# Substitutions in an antibody Fv designed against an AIG2-like protein

The target is a gamma-glutamylcyclotransferase AIG2-like domain-containing protein from Paenibacillaceae.

Target sequence: MIRAVHVFVYGSLLPGECNHGIAAPWVLDARPGEVRGRLVDCGAWPALVRGEDALAGRVRGMWLTVRPEALAALDELEDFIGPESPNEYERIWVRDASGQPLEGWAYVWPDARGLPYMTETYWPDRQNKR

Starting Fv, numbered sequentially along each chain: VH: QVQLQESGPGLVKPSETLSLTCTVSGFSVSTFNYHWVRQAPGKGLEWLGVIFGSRITEYNTPFTSRLTISVDTSKNQFSLKLSSVTAADTAVYYCARQRGRSLYHWGQGTLVTVSS VL: EIVLTQSPDFQSVTPKEKVTITCRASQSVRIILHWYQQKPDQSPKLLIKHATTLESGIPSRFSGSGSGTDFTLTINSLEAEDAATYYCQQYSSSPLTFGQGTKLEIK

Predicted structure:
């Protein structure tokens, strides 16, 4: 029995983006999906916000099926130390919002931290704006 | 304990190539994003570039024509080559591993002097 | 390229005093602004991430504030071991850049 977990990626970890290679050695499968929330533009990569003011939104990304060993590398990338720690991103459990029976981990901000939400719902589409 | 260690020649002649290696312990060199940063004597920190886990590189603008960052997975190392050096390239060179959007893990640094 | 300008370049300080160091970005870095301490002959050490969050193990006398273009590092009651050079750093956009540094010395 192959042990696996699902991780929703929506920014620099997407296939073709600069950080995908951090997860790639453990990726068993990848499929499109979406989760509730909104994106904030942090410059080099985004943050998914799932606070009360953002939950009406939807964000497109990919569900990566990974070996559990990937989580240590992803936690370091996102600076998730653990619960109630000084984390950059929080790792939380989320459900797919497109009707697929998928759920798993995502790295999120608990709120927008004073930044405006993006109008884009898919991080790669940012490159089509000026 | 910090598990990054710079190595390479401490003296390089002008116009030659500066070549440094960072040995990574404990994790695959392909797992994280690795940076080179330098500091000229008495000066501030200057970012040179990054190699991502995807093997994509980004270089600071002044170095795009002279800098190569690469990975040797068999030795668990990443490397810097800076061509056509001058005295202005004399500095302490640091390798660093990214955590979040900051440089949390640093090597101890190695001084490279460019002199005839 | 985002230029980070620190102020002051140098300050001679007395223990127990409050010290304030500023970092001004040439364009918004949002909250992607970090502070490092570098003691003589040592590698830089991360103090504060995302403008305001203290890194694990950093004394509570250090604090950070700001967003957008104007940021401040505060040492509330200076200790002798805080004599060092301090750098701000952004990675809101590439290239990653550092401020020019602020050197603190004990009077």
């Amino acid at each position: 029995m192959i042990r696996a977990v699902h991780v929703f990626v929506y920014g620099s970890l997407l296939p073709g983006e600069c950080n995908h290679g951090i997860a790639a050695p453990w990726v068993l499968d990848a499929r499109p999906g979406e989760v509730r929330g909104r994106l904030v533009d942090c410059g080099a990569w985004p943050a998914l916000v799932r606070g009360e003011d953002a939950l009406a939104g939807r964000v497109r990304g990919m569900w990566l099926t990974v070996r559990p060993e990937a989580l240590a590398a992803l936690d370091e990338l996102e600076d998730f130390i653990g619960p109630e720690s000084p984390n950059e991103y929080e790792r939380i459990w989320v459900r797919d919002a497109s009707g697929q029976p998928l759920e798993g981990w995502a790295y999120v901000w608990p709120d927008a931290r004073g930044l405006p939400y993006m109008t884009e719902t898919y991080w790669p589409d940012r490159q089509n704006k000026r | 304990q910090v598990q990054l260690q710079e190595s390479g020649p401490g003296l390089v002649k002008p116009s030659e190539t500066l070549s440094l290696t960072c040995t990574v312990s404990g994790f695959s060199v392909s797992t994280f994003n690795y940076h080179w940063v330098r500091q000229a004597p008495g000066k501030g920190l200057e970012w040179l570039g990054v190699i991502f886990g995807s093997r994509i590189t980004e270089y600071n603008t002044p170095f795009t024509s002279r800098l190569t960052i690469s990975v040797d997975t068999s030795k668990n190392q990443f490397s810097l080559k800076l061509s056509s050096v001058t005295a202005a390239d004399t500095a302490v060179y640091y390798c660093a591993r990214q955590r979040g959007r900051s440089l949390y893990h640093w090597g101890q640094g190695t001084l490279v002097t460019v002199s005839s | 390229e985002i230029v980070l300008t620190q102020s002051p370049d140098f300050q001679s300080v007395t223990p127990k005093e409050k010290v304030t160091i500023t970092c001004r970005a040439s364009q918004s870095v949002r909250i992607i602004l970090h502070w490092y301490q570098q003691k003589p002959d040592q590698s830089p050490k991360l103090l504060i991430k995302h403008a305001t969050t203290l890194e694990s193990g950093i004394p509570s006398r250090f604090s950070g504030s700001g967003s957008g273009t104007d940021f401040t590092l505060t040492i509330n009651s200076l200790e002798a071991e805080d004599a060092a050079t301090y750098y701000c750093q952004q990675y809101s956009s590439s290239p990653l850049t550092f401020g020019q540094g602020t050197k603190l010395e004990i009077k």

All structures and binding effects described here are computed predictions, not measurements.

## Round 1

Problem: A colleague thinks that changing light-chain tyrosine 91 to arginine weakens binding relative to the starting design. Is that so?

Solution: Yes, predicted binding is weaker. In CDR-L3, Tyr91 rests against target Trp45. Arginine keeps that contact, but heavy-chain His105 loses its hydrogen bond to target Glu76. An aromatic ring may suit the tryptophan better than a flexible, charged side chain does. Tyrosine stays.

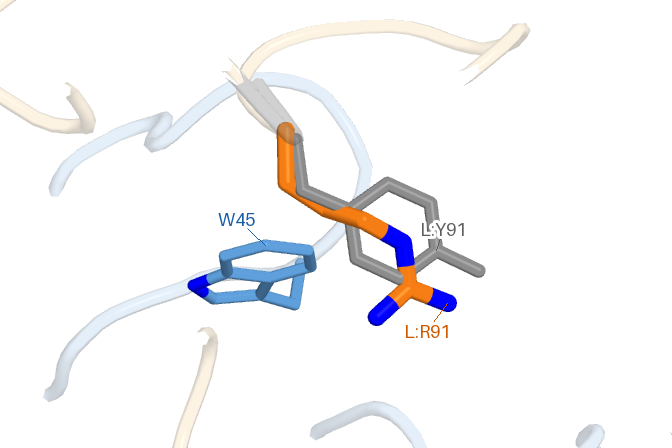
Light-chain tyrosine 91 (gray) to arginine (orange), with target Trp45 (blue). Throughout, dashed lines are the polar contacts of just the one model drawn; a bond that most other predictions lack is treated as absent in the text.

## Round 2

Problem: Is heavy-chain asparagine 33 to histidine positive, negative or null for affinity?

Solution: Negative, by prediction. Asn33 in CDR-H1 hydrogen-bonds to target Asn19. The histidine variant cannot be placed reliably on the target, so its contacts are unknown. The larger ring may be unable to reproduce the amide's bonding geometry. Asparagine stays.

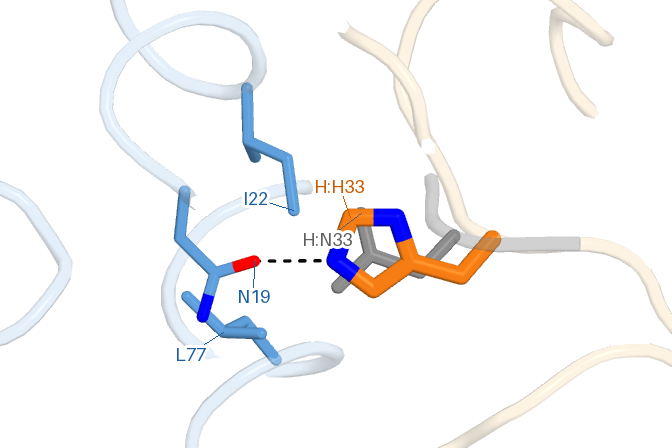
Heavy-chain asparagine 33 to histidine, with target Asn19, Ile22 and Leu77.

## Round 3

Problem: Would heavy-chain asparagine 33 to aspartate make the Fv bind any differently from the running best?

Solution: Yes, it is predicted to bind far more weakly, and is dropped. No dependable structure shows what becomes of the hydrogen bond to target Asn19. Aspartate matches asparagine in size, so the likely trouble is losing a hydrogen-bond donor or bringing negative charge to an acidic site.

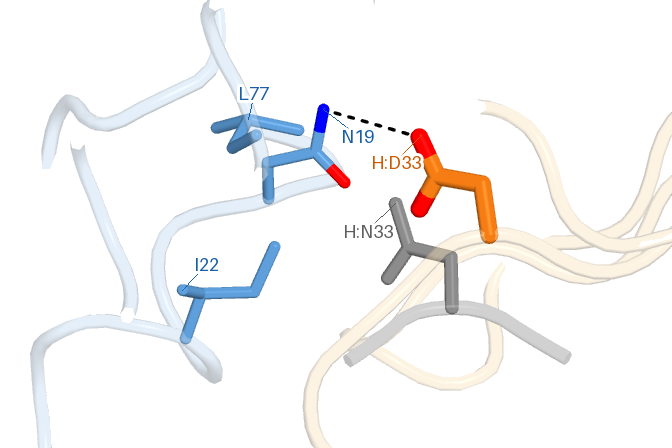
Heavy-chain asparagine 33 to aspartate, with target Asn19, Ile22 and Leu77.

## Round 4

Problem: Does light-chain arginine 30 to glutamate make a weaker or stronger partner for the target?

Solution: A much weaker one, as modelled. Arg30 in CDR-L1 forms a salt bridge with target Asp41, hydrogen-bonds to its backbone, and lies against target Cys42 and Leu115. The variant's placement is uncertain, but reversing the charge probably turns attraction into repulsion. Arginine stays.

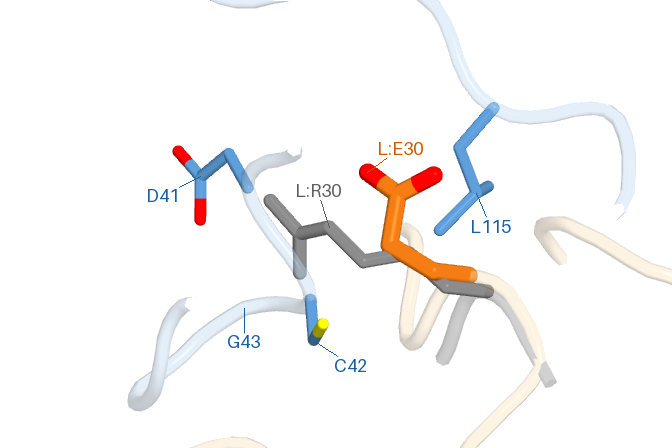
Light-chain arginine 30 to glutamate, with target Asp41, Cys42 and Leu115.

## Round 5

Problem: How does light-chain histidine 50 to asparagine affect the thermodynamic favorability of binding?

Solution: Predicted favorability is about the same, so the running best keeps histidine. His50 in CDR-L2 hydrogen-bonds to target Glu88 and Arg113 and sits against target Glu88 and Trp109. Asparagine retains only the packing against Glu88. Heavy-chain Arg101 also loses its backbone hydrogen bond to target Glu88 and its packing against target Tyr89, while light-chain Ile32 leaves target Cys42. The contacts do not explain why these losses cost so little.

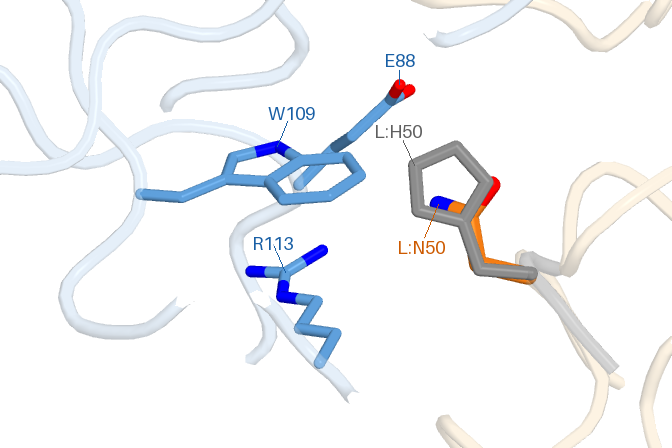
Light-chain histidine 50 to asparagine, with target Glu88, Trp109 and Arg113.

## Round 6

Problem: With light-chain threonine 53 changed to leucine, how does affinity compare with that of the running best?

Solution: Predicted affinity is higher, and this variant becomes the running best. Thr53 in CDR-L2 rests on target Pro86, whereas leucine only grazes target Asn87 and Glu88. Light-chain Ser92 gains a hydrogen bond to the backbone of target Cys42, while heavy-chain Thr31 and Arg101 lose their packing against target Trp26 and Tyr89, respectively. Leucine's own contacts do not explain the gain, which may reflect a small shift across the interface.

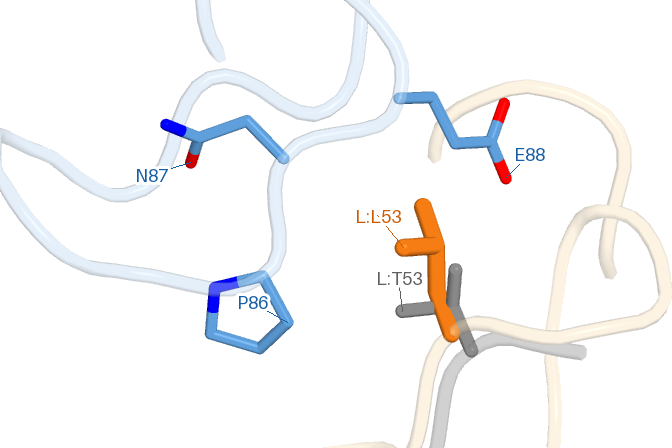
Light-chain threonine 53 to leucine, with target Pro86, Asn87 and Glu88.

## Round 7

Problem: A colleague expects light-chain lysine 49 to arginine to give poorer binding than the running best. Do you agree?

Solution: Yes, computed binding is far poorer. Lys49, a framework residue, touches target Asp79 and Pro86, making a salt bridge with the first and a hydrogen bond to the backbone of the second. Arginine holds Asp79 but loses Pro86.

Heavy-chain Arg101 and His105 also lose hydrogen bonds to target Glu88 and Glu76, respectively, and light-chain Ile31 parts from target Arg113. Positive charge alone seems insufficient, perhaps because arginine's broad tip fits poorly against this loop. Lysine stays.

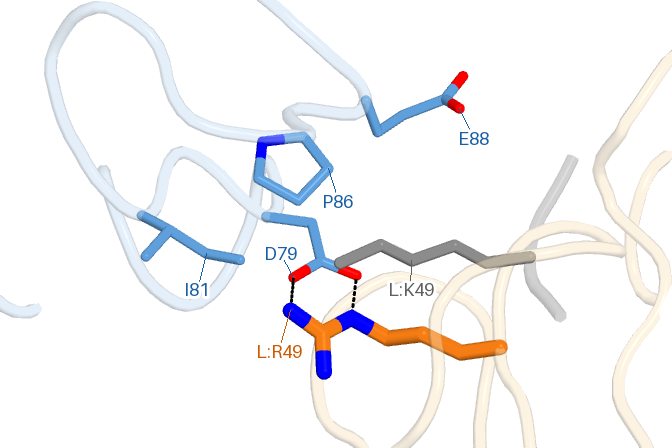
Light-chain lysine 49 to arginine, with target Asp79, Pro86 and Glu88.

## Round 8

Problem: Would you rate heavy-chain phenylalanine 32 to methionine as positive, negative or null for affinity?

Solution: Positive, the prediction suggests, and methionine is carried forward. This CDR-H1 position faces a target helix, where phenylalanine contacts Ala73 and Glu76, and methionine contacts Glu76 and Leu77. A flexible hydrophobic side chain may follow the helix surface better than a rigid ring. The gain comes even though heavy-chain His105 loses its hydrogen bond to target Glu76, suggesting that this bond is dispensable.

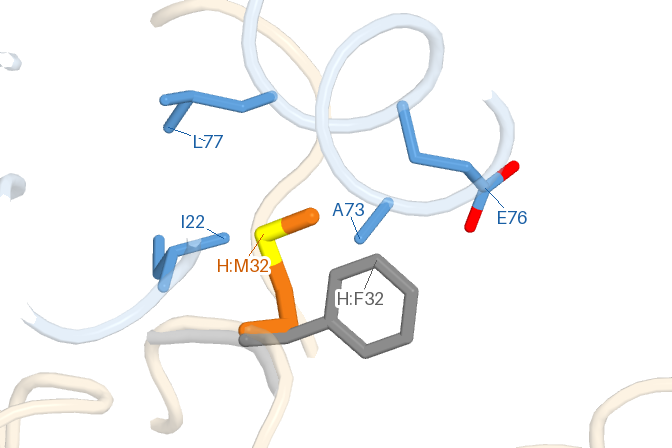
Heavy-chain phenylalanine 32 to methionine, with target Ala73, Glu76 and Leu77.

## Round 9

Problem: Would heavy-chain arginine 97 to phenylalanine alter binding relative to the running best?

Solution: Yes, modelled binding is much weaker. Arg97 in CDR-H3 forms a salt bridge with target Glu76, which phenylalanine merely brushes. New packing appears between heavy-chain Met32 and target Ile22 and Ala73, and between light-chain Tyr91 and target Trp45, but it apparently cannot replace the charge pair. Arginine stays.

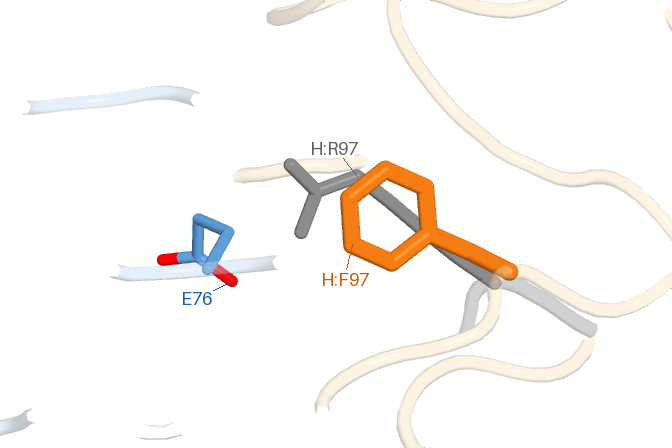
Heavy-chain arginine 97 to phenylalanine, with target Glu76.

## Round 10

Problem: Is the Fv a weaker or stronger partner after changing heavy-chain arginine 99 to isoleucine?

Solution: Far weaker, according to the prediction. Arg99 in CDR-H3 lies along target Glu76 and forms a salt bridge with target Asp79. The variant yields no trustworthy arrangement of the complex. Short, uncharged isoleucine cannot make that bridge, which plausibly accounts for the loss. Arginine stays.

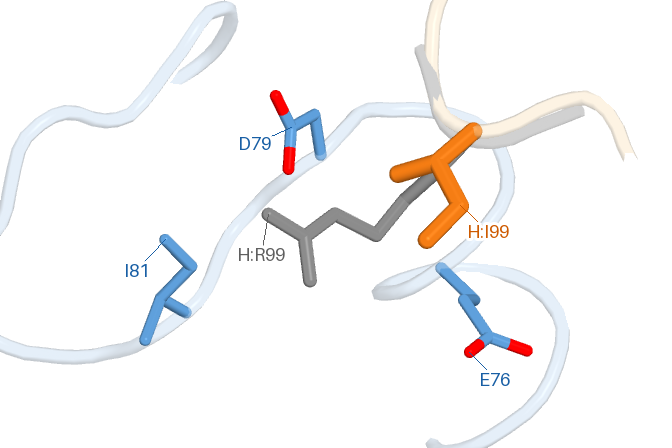
Heavy-chain arginine 99 to isoleucine, with target Glu76, Asp79 and Ile81.

## Round 11

Problem: What does heavy-chain glycine 100 to serine do to the thermodynamic favorability of binding?

Solution: Computed favorability falls sharply. The backbone of Gly100 in CDR-H3 hydrogen-bonds to the backbone of target Glu76 and Leu77, near the end of a helix. Serine's contacts cannot be assigned with confidence. Such a close approach may leave no room for a side chain, or may need backbone angles that favor glycine. Glycine stays.

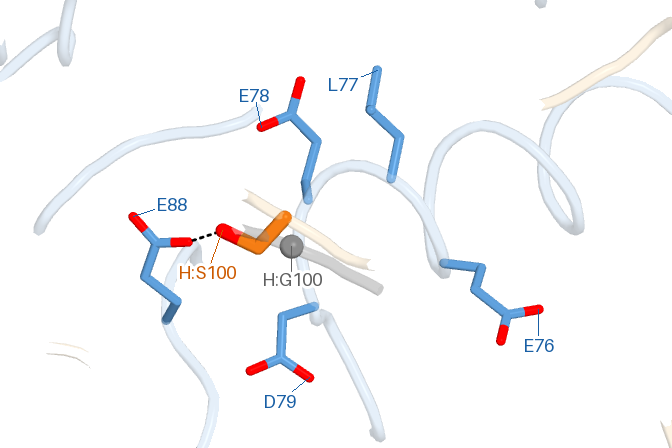
Heavy-chain glycine 100 to serine, with target Glu76, Leu77 and Glu78.

## Round 12

Problem: How does the light-chain serine 92 to lysine variant compare in affinity with the running best?

Solution: It is predicted to fall far short. Ser92 in CDR-L3 hydrogen-bonds to the backbone of target Cys42, and its own backbone bonds to that of target Ala44. Lysine keeps the Ala44 bond and touches target Gly43, but loses the Cys42 bond. Light-chain Arg30 loses contact with that cysteine too. A small polar side chain probably fits this loop better, and serine stays.

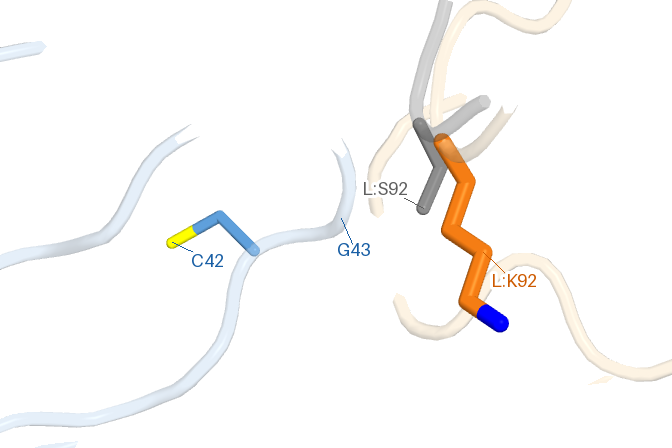
Light-chain serine 92 to lysine, with target Cys42 and Gly43.

## Round 13

Problem: Is it true, as a colleague believes, that heavy-chain serine 54 to alanine gives poorer binding than the running best?

Solution: No, predicted binding is stronger, and alanine is carried forward. Before this substitution, Ser54 in CDR-H2 only skims target Cys18 and Gly21. Alanine makes no consistent target contact, but nearby heavy-chain Ile56 regains its packing against target Cys18. Removing an underused hydroxyl may help the loop settle.

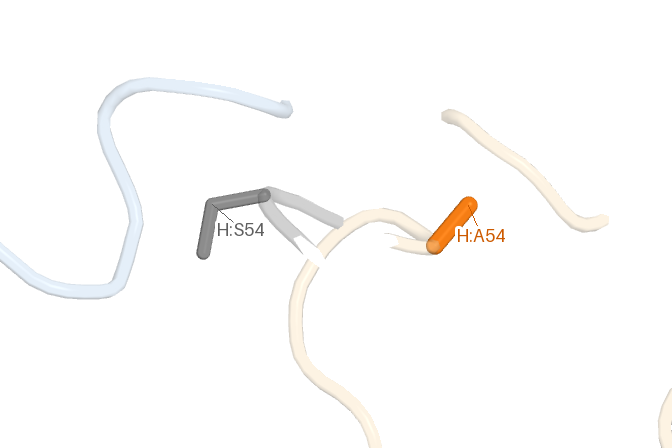
Heavy-chain serine 54 to alanine, with the old binder laid onto the new pose and no target residue close enough to draw.

## Round 14

Problem: For affinity, is light-chain lysine 49 to alanine positive, negative or null?

Solution: Strongly negative, as predicted. Lys49 now contacts target Asp79, Pro86 and Glu88, keeping its salt bridge and its hydrogen bond to the Pro86 backbone. Alanine has no lasting contact with the target. Light-chain Arg30 also leaves target Cys42, and light-chain Ile31 and His50 lose their interactions with target Arg113. Together with round 7, this suggests that both lysine's charge and its shape matter. Lysine stays.

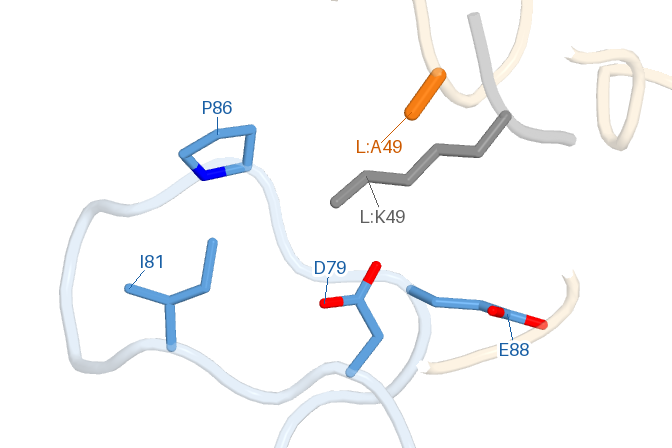
Light-chain lysine 49 to alanine, with target Asp79, Pro86 and Glu88.

## The resulting design

The overall best combines light-chain threonine 53 to leucine, heavy-chain phenylalanine 32 to methionine and heavy-chain serine 54 to alanine. It is predicted to bind far better than the starting design, and its interface is modelled with confidence.

Final sequence: VH: QVQLQESGPGLVKPSETLSLTCTVSGFSVSTMNYHWVRQAPGKGLEWLGVIFGARITEYNTPFTSRLTISVDTSKNQFSLKLSSVTAADTAVYYCARQRGRSLYHWGQGTLVTVSS VL: EIVLTQSPDFQSVTPKEKVTITCRASQSVRIILHWYQQKPDQSPKLLIKHATLLESGIPSRFSGSGSGTDFTLTINSLEAEDAATYYCQQYSSSPLTFGQGTKLEIK

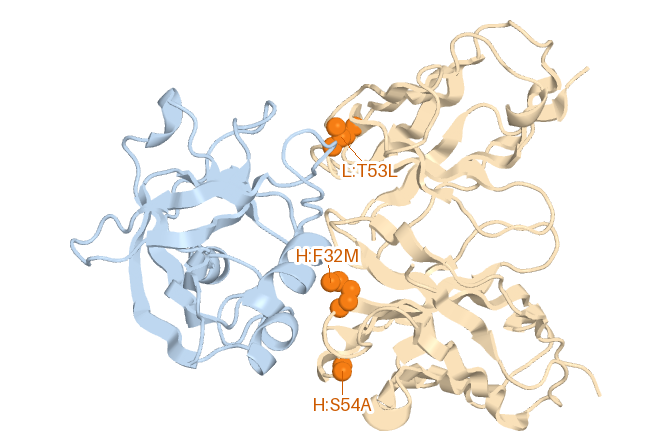
The whole final complex, with the target pale blue, the binder pale orange and the substituted side chains as orange spheres.

## What this target wants from a binder

The predictions favor positive side chains facing the target's acids: heavy-chain Arg97 at target Glu76, heavy-chain Arg99 and light-chain Lys49 at target Asp79, and light-chain Arg30 at target Asp41. Where the backbones meet, they favor small residues, namely heavy-chain Gly100 and light-chain Ser92. They also prefer the neutral amide of heavy-chain Asn33 at target Asn19 and the aromatic light-chain Tyr91 near target Trp45.

The predicted gains come from nonpolar residues: flexible methionine at heavy-chain 32 against the target helix, small alanine at heavy-chain 54, and leucine at light-chain 53, which rests on target Pro86 in the final model. Light-chain 50 tolerates histidine or asparagine.

The predictions argue against removing or reversing the salt-bridging charges, placing an acid or histidine at heavy-chain 33, and enlarging residues where the backbones meet. Nor do they reward positive charge regardless of fit, since arginine at light-chain 49 or 91 and lysine at light-chain 92 all lower predicted affinity.